A cysteine in a loop just ahead of a helix is the landmark of this site. The target is a TusA-like sulfurtransferase from Gammaproteobacteria (possibly one domain of it), a family that carries sulfur on a conserved cysteine. The binder is a nanobody. All structures and binding changes here are computed, not measured, and come from how a structure prediction model rates each variant's interface.

Target sequence: MIETLTCDAELDARGLNCPLPLLKAKMELNRLASGAVLKVIATDAGSQRDFSTFARLSGHTLLHETAESGTYTYWLRKA

Starting nanobody, which is the first lead: QVQLVESGGGLVQAGGSLRLSCAASGFRISDGYIAWYRQAPGKEREWVAAIILLLGVTRYADSVKGRFTISRDNAKNTVYLQMNSLKPEDTAVYYCNVYLEENEIEIVEYWGQGTQVTVSA

The two are predicted to dock like this:
């Protein structure tokens, strides 16, 4: 699915390696109100597993993710 | 004040093993995010391994998977890198790196001074 969701904030984490995409996303989500959506763009292939695990552990919702040509995009809703 | 001190480096023959230590002060490792990097002369610093404590997982660069193991000892506030089946291309200064949240709005990066690992053919 290549559909773009609306978001309240965007984090560009391209070029960053583990663990930076996750840490920056965690900090951005901490600043958002409950129900707000953060879009995260990353290029670290390991981020797919990291964001899946993070959403499960934190209670935030991973609404959607895409993977295209080494670019990975996540939409996370603040719990 | 955050301080990271690496130790355990040395000279070893190819196929040998070393265990590096990174002793932390000024924060608890149980709250931090710890990584190992290495840098060979004339080359860019390269990520090697990390413990992502927020997730309870470890990650490794492809070049070291199956040979290196990152672990921790919370009582000693220390992270280890067990390096097995060492190759000459593993020769580098190894650095411990931590990311801390400051004021809950910034990520600040700290580095140790490094420890030399030399692998002879």
């Amino acid at each position: 699915m290549i559909e773009t969701l609306t978001c309240d904030a965007e984090l560009d984490a391209r070029g960053l390696n583990c663990p930076l995409p996750l840490l920056k996303a965690k900090m951005e989500l901490n600043r958002l109100a409950s129900g707000a959506v953060l879009k995260v763009i990353a290029t670290d292939a390991g981020s797919q597993r990291d964001f899946s695990t993070f959403a499960r552990l934190s209670g935030h919702t991973l609404l959607h993710e895409t993977a295209e040509s080494g670019t990975y995009t996540y939409w996370l809703r603040k719990a | 004040q955050v301080q990271l001190v690496e130790s355990g480096g040395g000279l070893v023959q190819a196929g040998g093993s070393l265990r590096l230590s990174c002793a932390a002060s000024g924060f608890r490792i149980s709250d931090g995010y710890i990584a190992w990097y290495r840098q060979a002369p004339g080359k860019e610093r390269e990520w090697v391994a990390a413990i992502i404590l927020l997730l309870g997982v470890t990650r490794y660069a492809d070049s070291v998977k199956g040979r290196f193991t990152i672990s921790r000892d919370n009582a000693k506030n220390t992270v280890y890198l067990q390096m097995n089946s060492l190759k000459p291309e593993d020769t580098a200064v190894y650095y411990c790196n931590v990311y801390l949240e400051e004021n809950e709005i910034e990520i600040v990066e700290y580095w140790g001074q490094g420890t030399q690992v030399t692998v002879s053919a």

Residues are numbered sequentially along each chain, not by an antibody scheme. Each step edits the current lead, and an edit carries forward only if the lead changes.

## Step 1: position 54

Problem: The binder's Leu54, in CDR2, rests against the target's Leu22, Lys26 and Phe54. What happens with valine in place of Leu54?

Solution: Predicted binding is about the same, so the lead stays. Valine only grazes the target's Lys26 and Leu57, while the binder's Glu101 settles against Lys26 and Glu104 gains a backbone hydrogen bond to the target's Asn30. These gains may offset the lost packing.

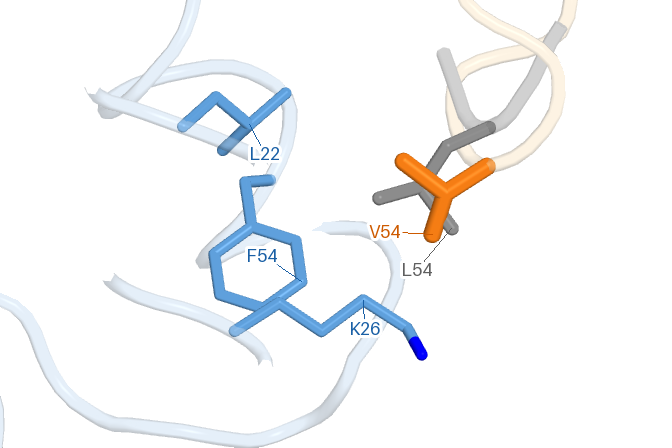
Valine in place of Leu54 near the target's Leu22, Lys26 and Phe54, with the old side chain gray, the new one orange and target residues blue. These views use one predicted model apiece and draw its polar contacts as dashes; the text counts only contacts that most of the models share.

## Step 2: positions 54 and 55

Problem: Beside Leu54, the binder's Leu55 touches the target's Leu22, Asp50, Thr53 and Phe54. What does tyrosine in place of both Leu54 and Leu55 do?

Solution: This variant is predicted to bind far more tightly and becomes the current lead. Tyr55 lies against the target's Leu22, Phe54 and Leu57, while Tyr54 just brushes Leu57. The binder also gains a hydrogen bond from Tyr33 to Lys26, a salt bridge from Arg59 to Asp44 and the Glu104 backbone bond to Asn30, though Ile52 leaves the target's Cys18. An aromatic ring plausibly suits the hydrophobic patch, but neither edit can be credited alone.

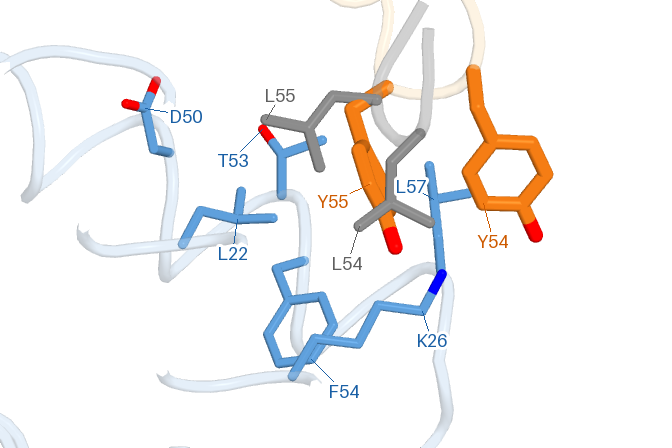
Tyrosine in place of Leu54 and Leu55, with the target's Leu22, Lys26, Phe54 and Leu57.

## Step 3: position 55

Problem: The binder's Tyr55 covers the target's Leu22, Phe54 and Leu57. How does phenylalanine in place of Tyr55 fare?

Solution: It is predicted to bind far more weakly. The ring keeps those neighbours and adds Thr53, but the pose shifts: the binder's Tyr33 loses Leu23 and its bond to Lys26, and framework Trp47 leaves the target's Asn17. The missing hydroxyl had no evident bonding partner, so the contacts do not explain why it matters.

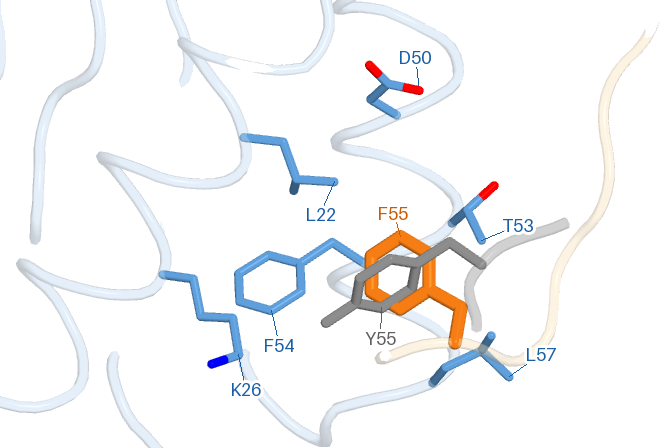
Phenylalanine in place of Tyr55, with the target's Leu22, Thr53, Phe54 and Leu57.

## Step 4: position 99

Problem: In CDR3, the binder's Tyr99 sits on the target's Pro19, Leu20 and Leu23. What follows from proline in place of Tyr99?

Solution: Much weaker binding is predicted. Proline reaches the leucines but not Pro19. The binder's Tyr33 loses its bond to Lys26, and the Glu104 backbone bond moves from the target's Asn30 to Arg31. Proline probably covers too little of this nonpolar surface and may also distort the base of the loop.

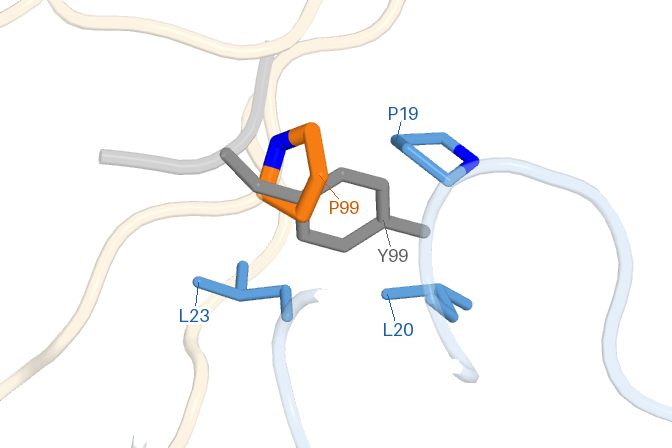
Proline in place of Tyr99, with the target's Pro19, Leu20 and Leu23.

## Step 5: positions 55 and 59

Problem: The binder's Tyr55 occupies the hydrophobic patch, and its Arg59, also in CDR2, touches the target's Cys18 and Gly46 and forms salt bridges with Asp44 and Asp50. What about alanine in place of Tyr55 with tryptophan in place of Arg59?

Solution: The pair is predicted to bind far more weakly. Ala55 makes no lasting contact. Trp59 lies against Cys18, Arg49 and Asp50 and hydrogen-bonds to Asp50, but cannot form salt bridges. Lost packing, lost charge or both could be responsible.

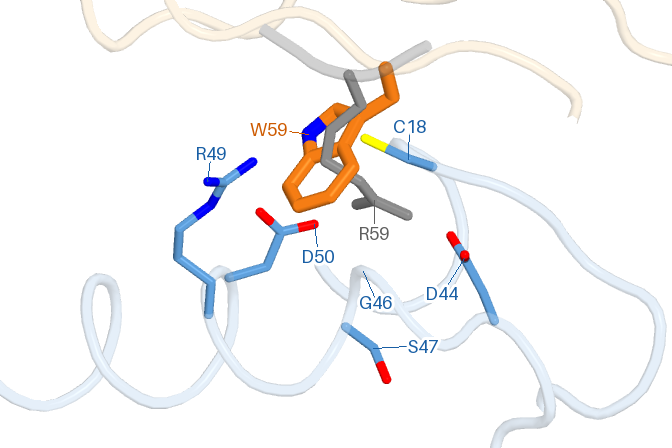
Tryptophan in place of Arg59, with the target's Cys18, Asp44, Arg49 and Asp50.

## Step 6: position 59

Problem: The binder's Arg59 pairs with the target's Asp44 and Asp50. What is the effect of tyrosine in place of Arg59?

Solution: The model has this variant binding more weakly. Tyrosine still touches Cys18 and Asp50, but the salt bridges are gone. A neutral ring seems a poor substitute for a positive charge beside these aspartates.

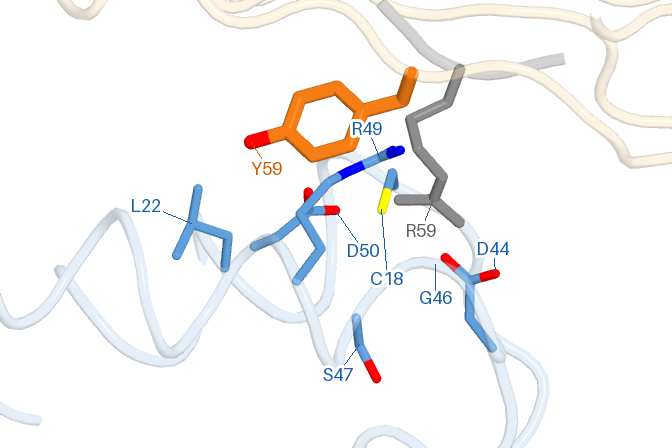
Tyrosine in place of Arg59, with the target's Cys18, Asp44 and Asp50.

## Step 7: positions 35 and 55

Problem: The binder's Ala35, in CDR1, only grazes the target's Cys18, while Tyr55 meets Leu22, Phe54 and Leu57. What comes of arginine in place of Ala35 and tryptophan in place of Tyr55?

Solution: Predicted binding is far weaker. Arg35 reaches Pro19, and Trp55 keeps Phe54 and Leu57 but loses Leu22. The pose shifts, costing the binder Tyr33's bond to Lys26 and Trp47's hold on Asn17 and the Cys18 backbone. Added bulk at either position may push the nanobody out of its seat.

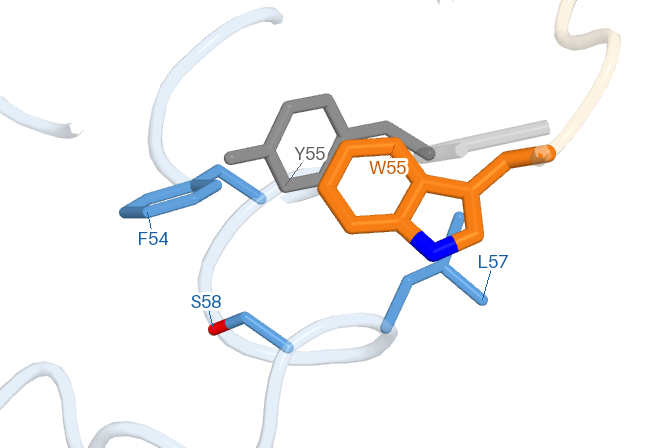
Tryptophan in place of Tyr55 near the target's Phe54, Leu57 and Ser58, with the old binder laid onto the new pose.

## Step 8: position 33

Problem: The binder's Tyr33, in CDR1, rests on the target's Pro19 and Leu23 and hydrogen-bonds to Lys26. What happens with phenylalanine in place of Tyr33?

Solution: This design is predicted to bind more weakly. The ring still meets Pro19 and Leu23, but without the hydroxyl the bond to Lys26 disappears. Nothing replaces that contact, which likely explains the loss.

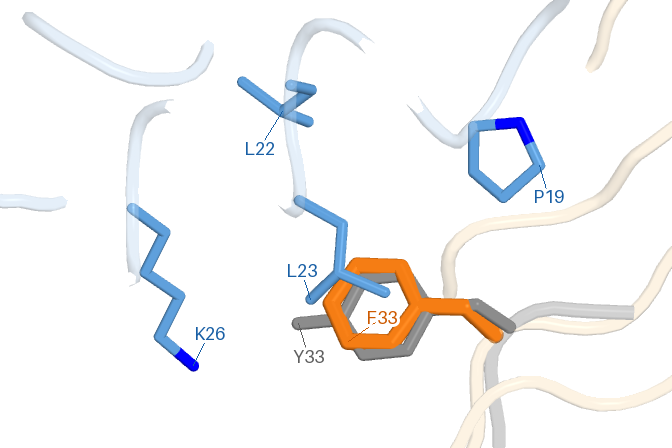
Phenylalanine in place of Tyr33, with the target's Pro19, Leu23 and Lys26.

## Step 9: position 33

Problem: The binder's Tyr33 spans the target's Pro19, Leu23 and Lys26. How does histidine in place of Tyr33 compare?

Solution: Weaker binding is the prediction. Histidine keeps only Leu23. The binder's CDR2 contacts also rearrange: Ile52 trades Pro19 for Cys18, Tyr54 gains Leu22 and Leu23, and Tyr55 loses the target's Phe54. The smaller ring appears too short to bridge Pro19 and Lys26.

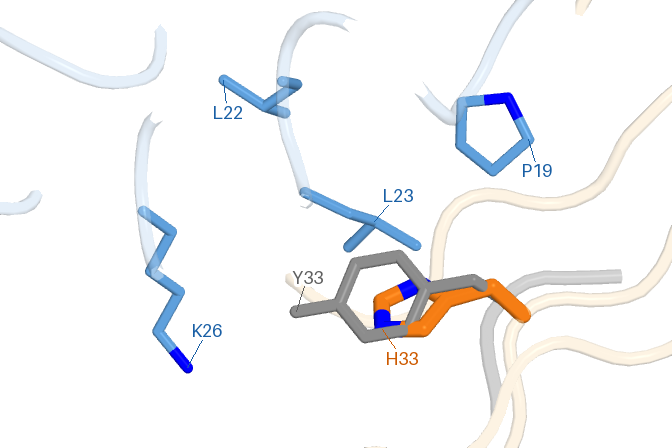
Histidine in place of Tyr33, with the target's Pro19, Leu22, Leu23 and Lys26.

## Step 10: positions 59 and 99

Problem: The binder's Arg59 engages the target's Asp44 and Asp50, and Tyr99 covers Pro19, Leu20 and Leu23. What do serine in place of Arg59 and isoleucine in place of Tyr99 do?

Solution: Together they are predicted to bind far more weakly. The model cannot place this nanobody reliably, so there are no new contacts to read. Removing a charge and a broad ring at once may leave too little to anchor it.

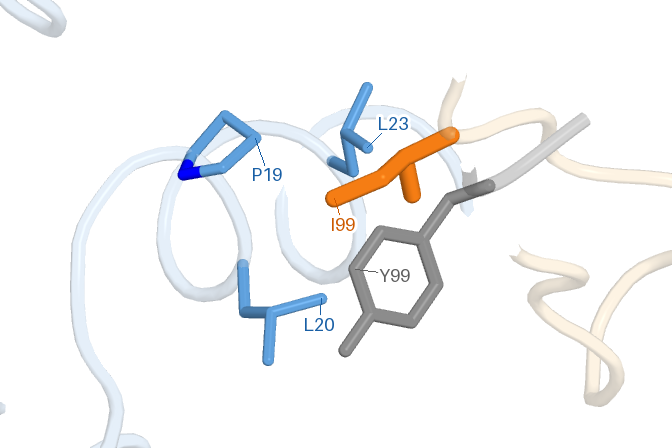
Isoleucine in place of Tyr99, with the target's Pro19, Leu20 and Leu23.

## Step 11: positions 33 and 99

Problem: The binder's Tyr33 and Tyr99 share the target's Pro19 and Leu23, with Tyr33 also reaching Lys26 and Tyr99 reaching Leu20. What about phenylalanine in place of Tyr33 plus leucine in place of Tyr99?

Solution: The combination is predicted to bind much more weakly. Phe33 lacks the bond to Lys26, and Leu99 misses Pro19. The drop exceeds that for Phe33 alone, suggesting that the leucine adds a cost.

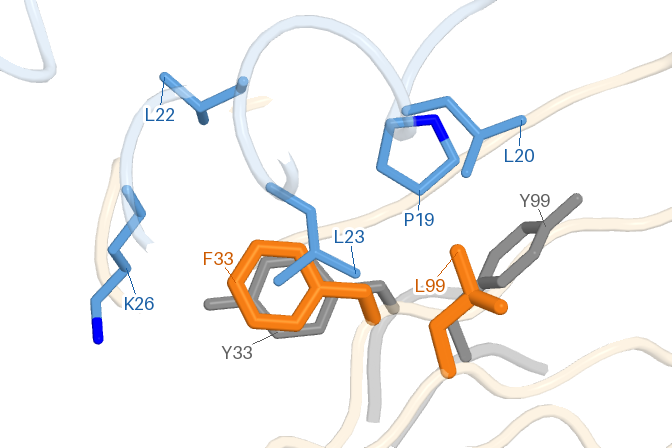
Phenylalanine in place of Tyr33 and leucine in place of Tyr99, with the target's Pro19, Leu20, Leu23 and Lys26.

## Step 12: position 99

Problem: The binder's Tyr99 lies over the target's Pro19, Leu20 and Leu23. How does leucine in place of Tyr99 fare by itself?

Solution: It is predicted to bind more weakly, though the loss is smaller than in combination with Phe33. Leucine touches the same residues as tyrosine, and the binder's Ile52 gains Cys18, so the contacts alone do not account for this. A broad, flat ring may simply cover the surface better.

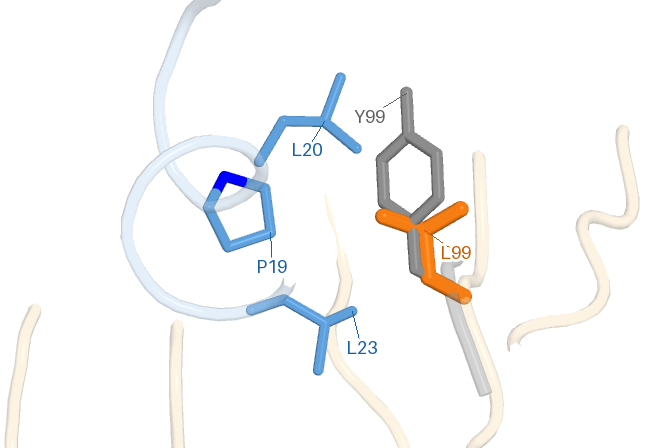
Leucine in place of Tyr99, with the target's Pro19, Leu20 and Leu23.

## Step 13: positions 32 and 105

Problem: The binder's Gly32, in CDR1, has no steady partner, while Ile105, in CDR3, touches the target's Asn30 and Arg31 and makes a backbone hydrogen bond to Arg31. What follows from alanine in place of Gly32 and threonine in place of Ile105?

Solution: Predicted binding weakens. Ala32 stays clear of the target and Thr105 keeps the old contacts. Elsewhere, the binder's Tyr33 loses its bond to Lys26, Ile52 loses Pro19 and Tyr55 loses Leu22. The effect looks indirect, perhaps through loop shape, and cannot be assigned to either edit.

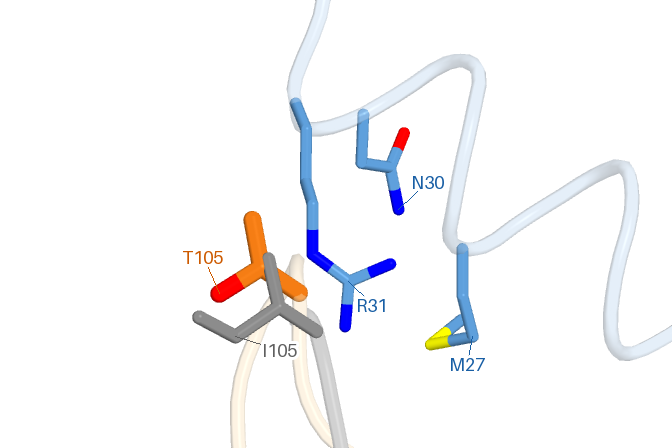
Threonine in place of Ile105, with the target's Met27, Asn30 and Arg31.

## Step 14: positions 33 and 99

Problem: The binder's Tyr33 bonds to the target's Lys26 and, with Tyr99, covers Pro19 and Leu23. What happens with tryptophan in place of Tyr33 and arginine in place of Tyr99?

Solution: The prediction is far weaker binding, with no trustworthy pose. Arginine would bring a charge onto a nonpolar surface near the target's lysines, a plausible mismatch, but this step cannot separate the edits.

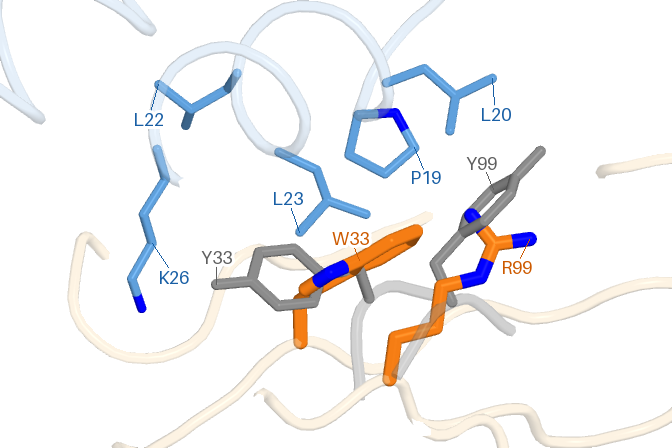
Tryptophan in place of Tyr33 and arginine in place of Tyr99, with the target's Pro19, Leu20, Leu23 and Lys26.

## Step 15: position 57

Problem: The binder's Val57, in CDR2, leans on the target's Asp50. What is the effect of isoleucine in place of Val57?

Solution: This variant is predicted to bind more tightly and becomes the current lead, keeping Tyr54 and Tyr55. Ile57 still meets Asp50, and the binder's Ile52 regains the target's Cys18. The extra methyl group may fill a little space and help seat CDR2 against the cysteine loop.

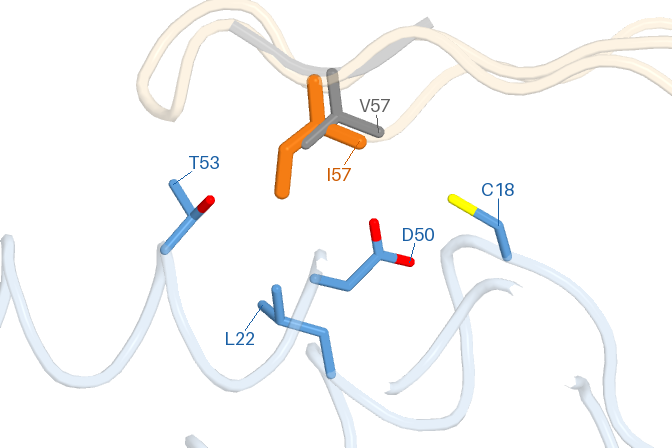
Isoleucine in place of Val57, with the target's Cys18, Leu22, Asp50 and Thr53.

## Step 16: position 33

Problem: In the current lead, Tyr33 still touches the target's Pro19 and Leu23 and bonds to Lys26. What does arginine in place of Tyr33 do?

Solution: The nanobody is predicted to bind far more weakly. Arginine keeps the packing on Pro19 and Leu23 but puts a positive charge close to Lys26. Repulsion in place of a hydrogen bond is the likely cause.

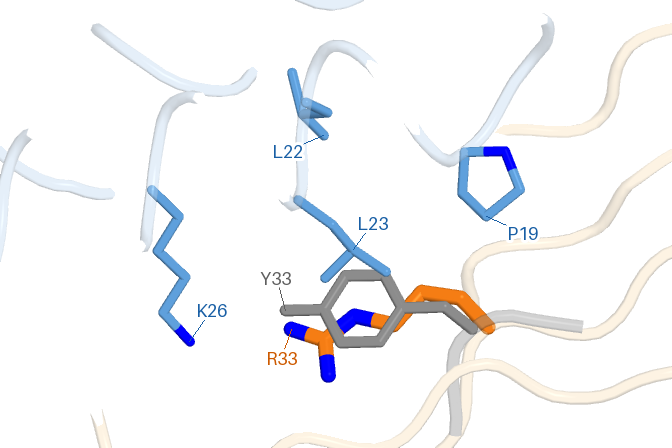
Arginine in place of Tyr33, with the target's Pro19, Leu23 and Lys26.

## Step 17: positions 33 and 54

Problem: The binder's Tyr33 bonds to the target's Lys26, and its Tyr54 lightly touches the target's Leu57. What comes of lysine in place of Tyr33 and leucine in place of Tyr54?

Solution: Binding is predicted to be much weaker. Lys33 lies on Pro19 and Leu23 with its charge near Lys26, and Leu54 has no stable contact. The resemblance to Arg33 points to repulsion, although the leucine may contribute.

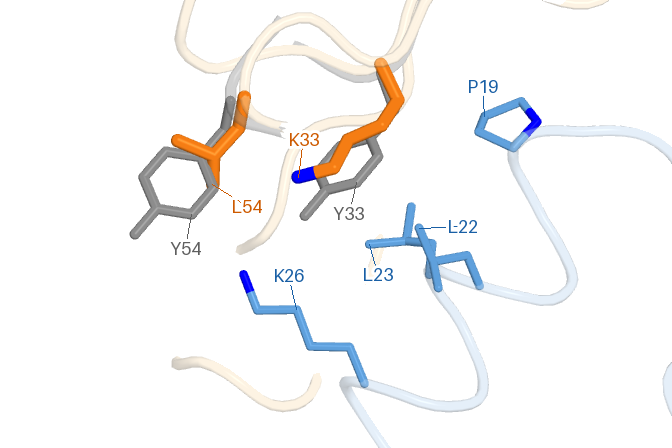
Lysine in place of Tyr33 and leucine in place of Tyr54, with the target's Pro19, Leu22, Leu23 and Lys26.

## Step 18: position 59

Problem: The binder's Arg59 lies by the target's Cys18 and Gly46, paired with Asp44 and Asp50. How does leucine in place of Arg59 compare?

Solution: It is predicted to bind far more weakly. Leucine only skims Leu22 and Asp50, and the pose shifts, taking the binder's Tyr33 off Pro19 and Trp47 off Asn17 and Cys18. Leucine has neither arginine's charge nor the reach of tyrosine, which still touched Cys18, and that may explain the steep drop.

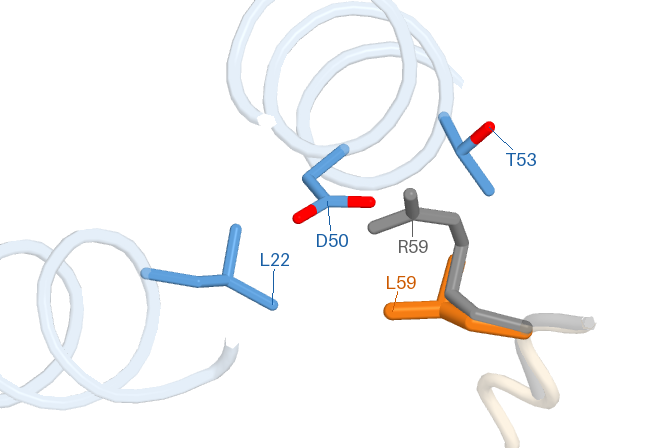
Leucine in place of Arg59 near the target's Leu22, Asp50 and Thr53, with the old binder laid onto the new pose.

## Step 19: position 33

Problem: The binder's Tyr33 combines packing on the target's Pro19 and Leu23 with a hydrogen bond to Lys26. What happens with tryptophan in place of Tyr33?

Solution: Predicted binding is essentially unchanged, and the lead stays. Tryptophan loses the hydrogen bond but spreads across Pro19, Leu22, Leu23 and Lys26. The binder's Ile52, Tyr55 and Ile107 lose Cys18, Leu22 and Lys24, respectively. Broader packing seems to balance these losses, which also casts suspicion on Arg99 in step 14, although the lead has changed since then.

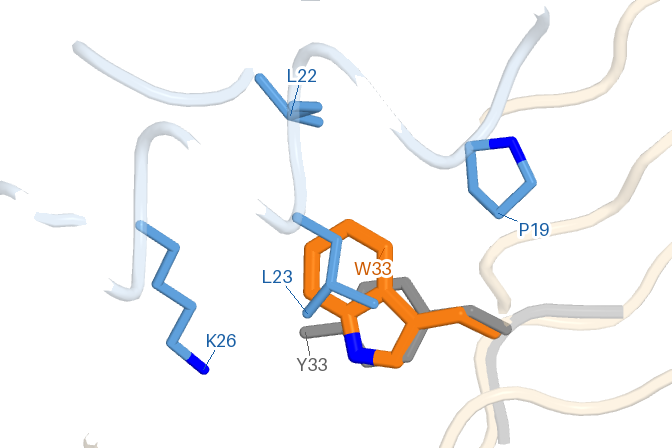
Tryptophan in place of Tyr33, with the target's Pro19, Leu22, Leu23 and Lys26.

## What this target wants

The best design is the lead from step 15, with tyrosine in place of Leu54 and Leu55 and isoleucine in place of Val57. It is predicted to bind far more tightly than the start, with a confidently modelled interface.

Final sequence: QVQLVESGGGLVQAGGSLRLSCAASGFRISDGYIAWYRQAPGKEREWVAAIILYYGITRYADSVKGRFTISRDNAKNTVYLQMNSLKPEDTAVYYCNVYLEENEIEIVEYWGQGTQVTVSA

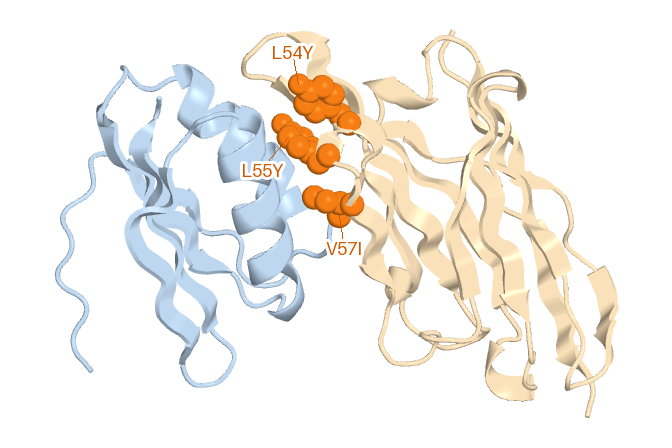
The final complex, with the target pale blue, the binder pale orange and side chains that differ from the start as orange spheres.

The predictions favor large aromatic side chains over the target's Pro19, Leu20 and Leu23: tyrosine at binder position 99, and at 33 either tyrosine, which bonds to Lys26, or tryptophan, which packs more widely. They favor tyrosine at binder position 55 against the target's Leu22, Phe54 and Leu57, where even phenylalanine falls well short. The binder's Tyr54 makes little contact, and its own share is unresolved. Beside the target's Asp44 and Asp50, they favor arginine at 59 and isoleucine over valine at 57.

Other binder contacts support the modelled interface but were not tested singly. Trp47, Ala50 and Ile52 meet the cysteine loop, Glu101 pairs with Lys26, Glu104 and Ile105 make backbone bonds to Asn30 and Arg31, and Ile107 covers Leu23, Lys24 and Met27.

The predictions argue against a positive charge or a smaller ring at binder position 33, a smaller nonaromatic residue at 99, a neutral residue at 59, and edits that shift the nanobody off its seat on the cysteine loop.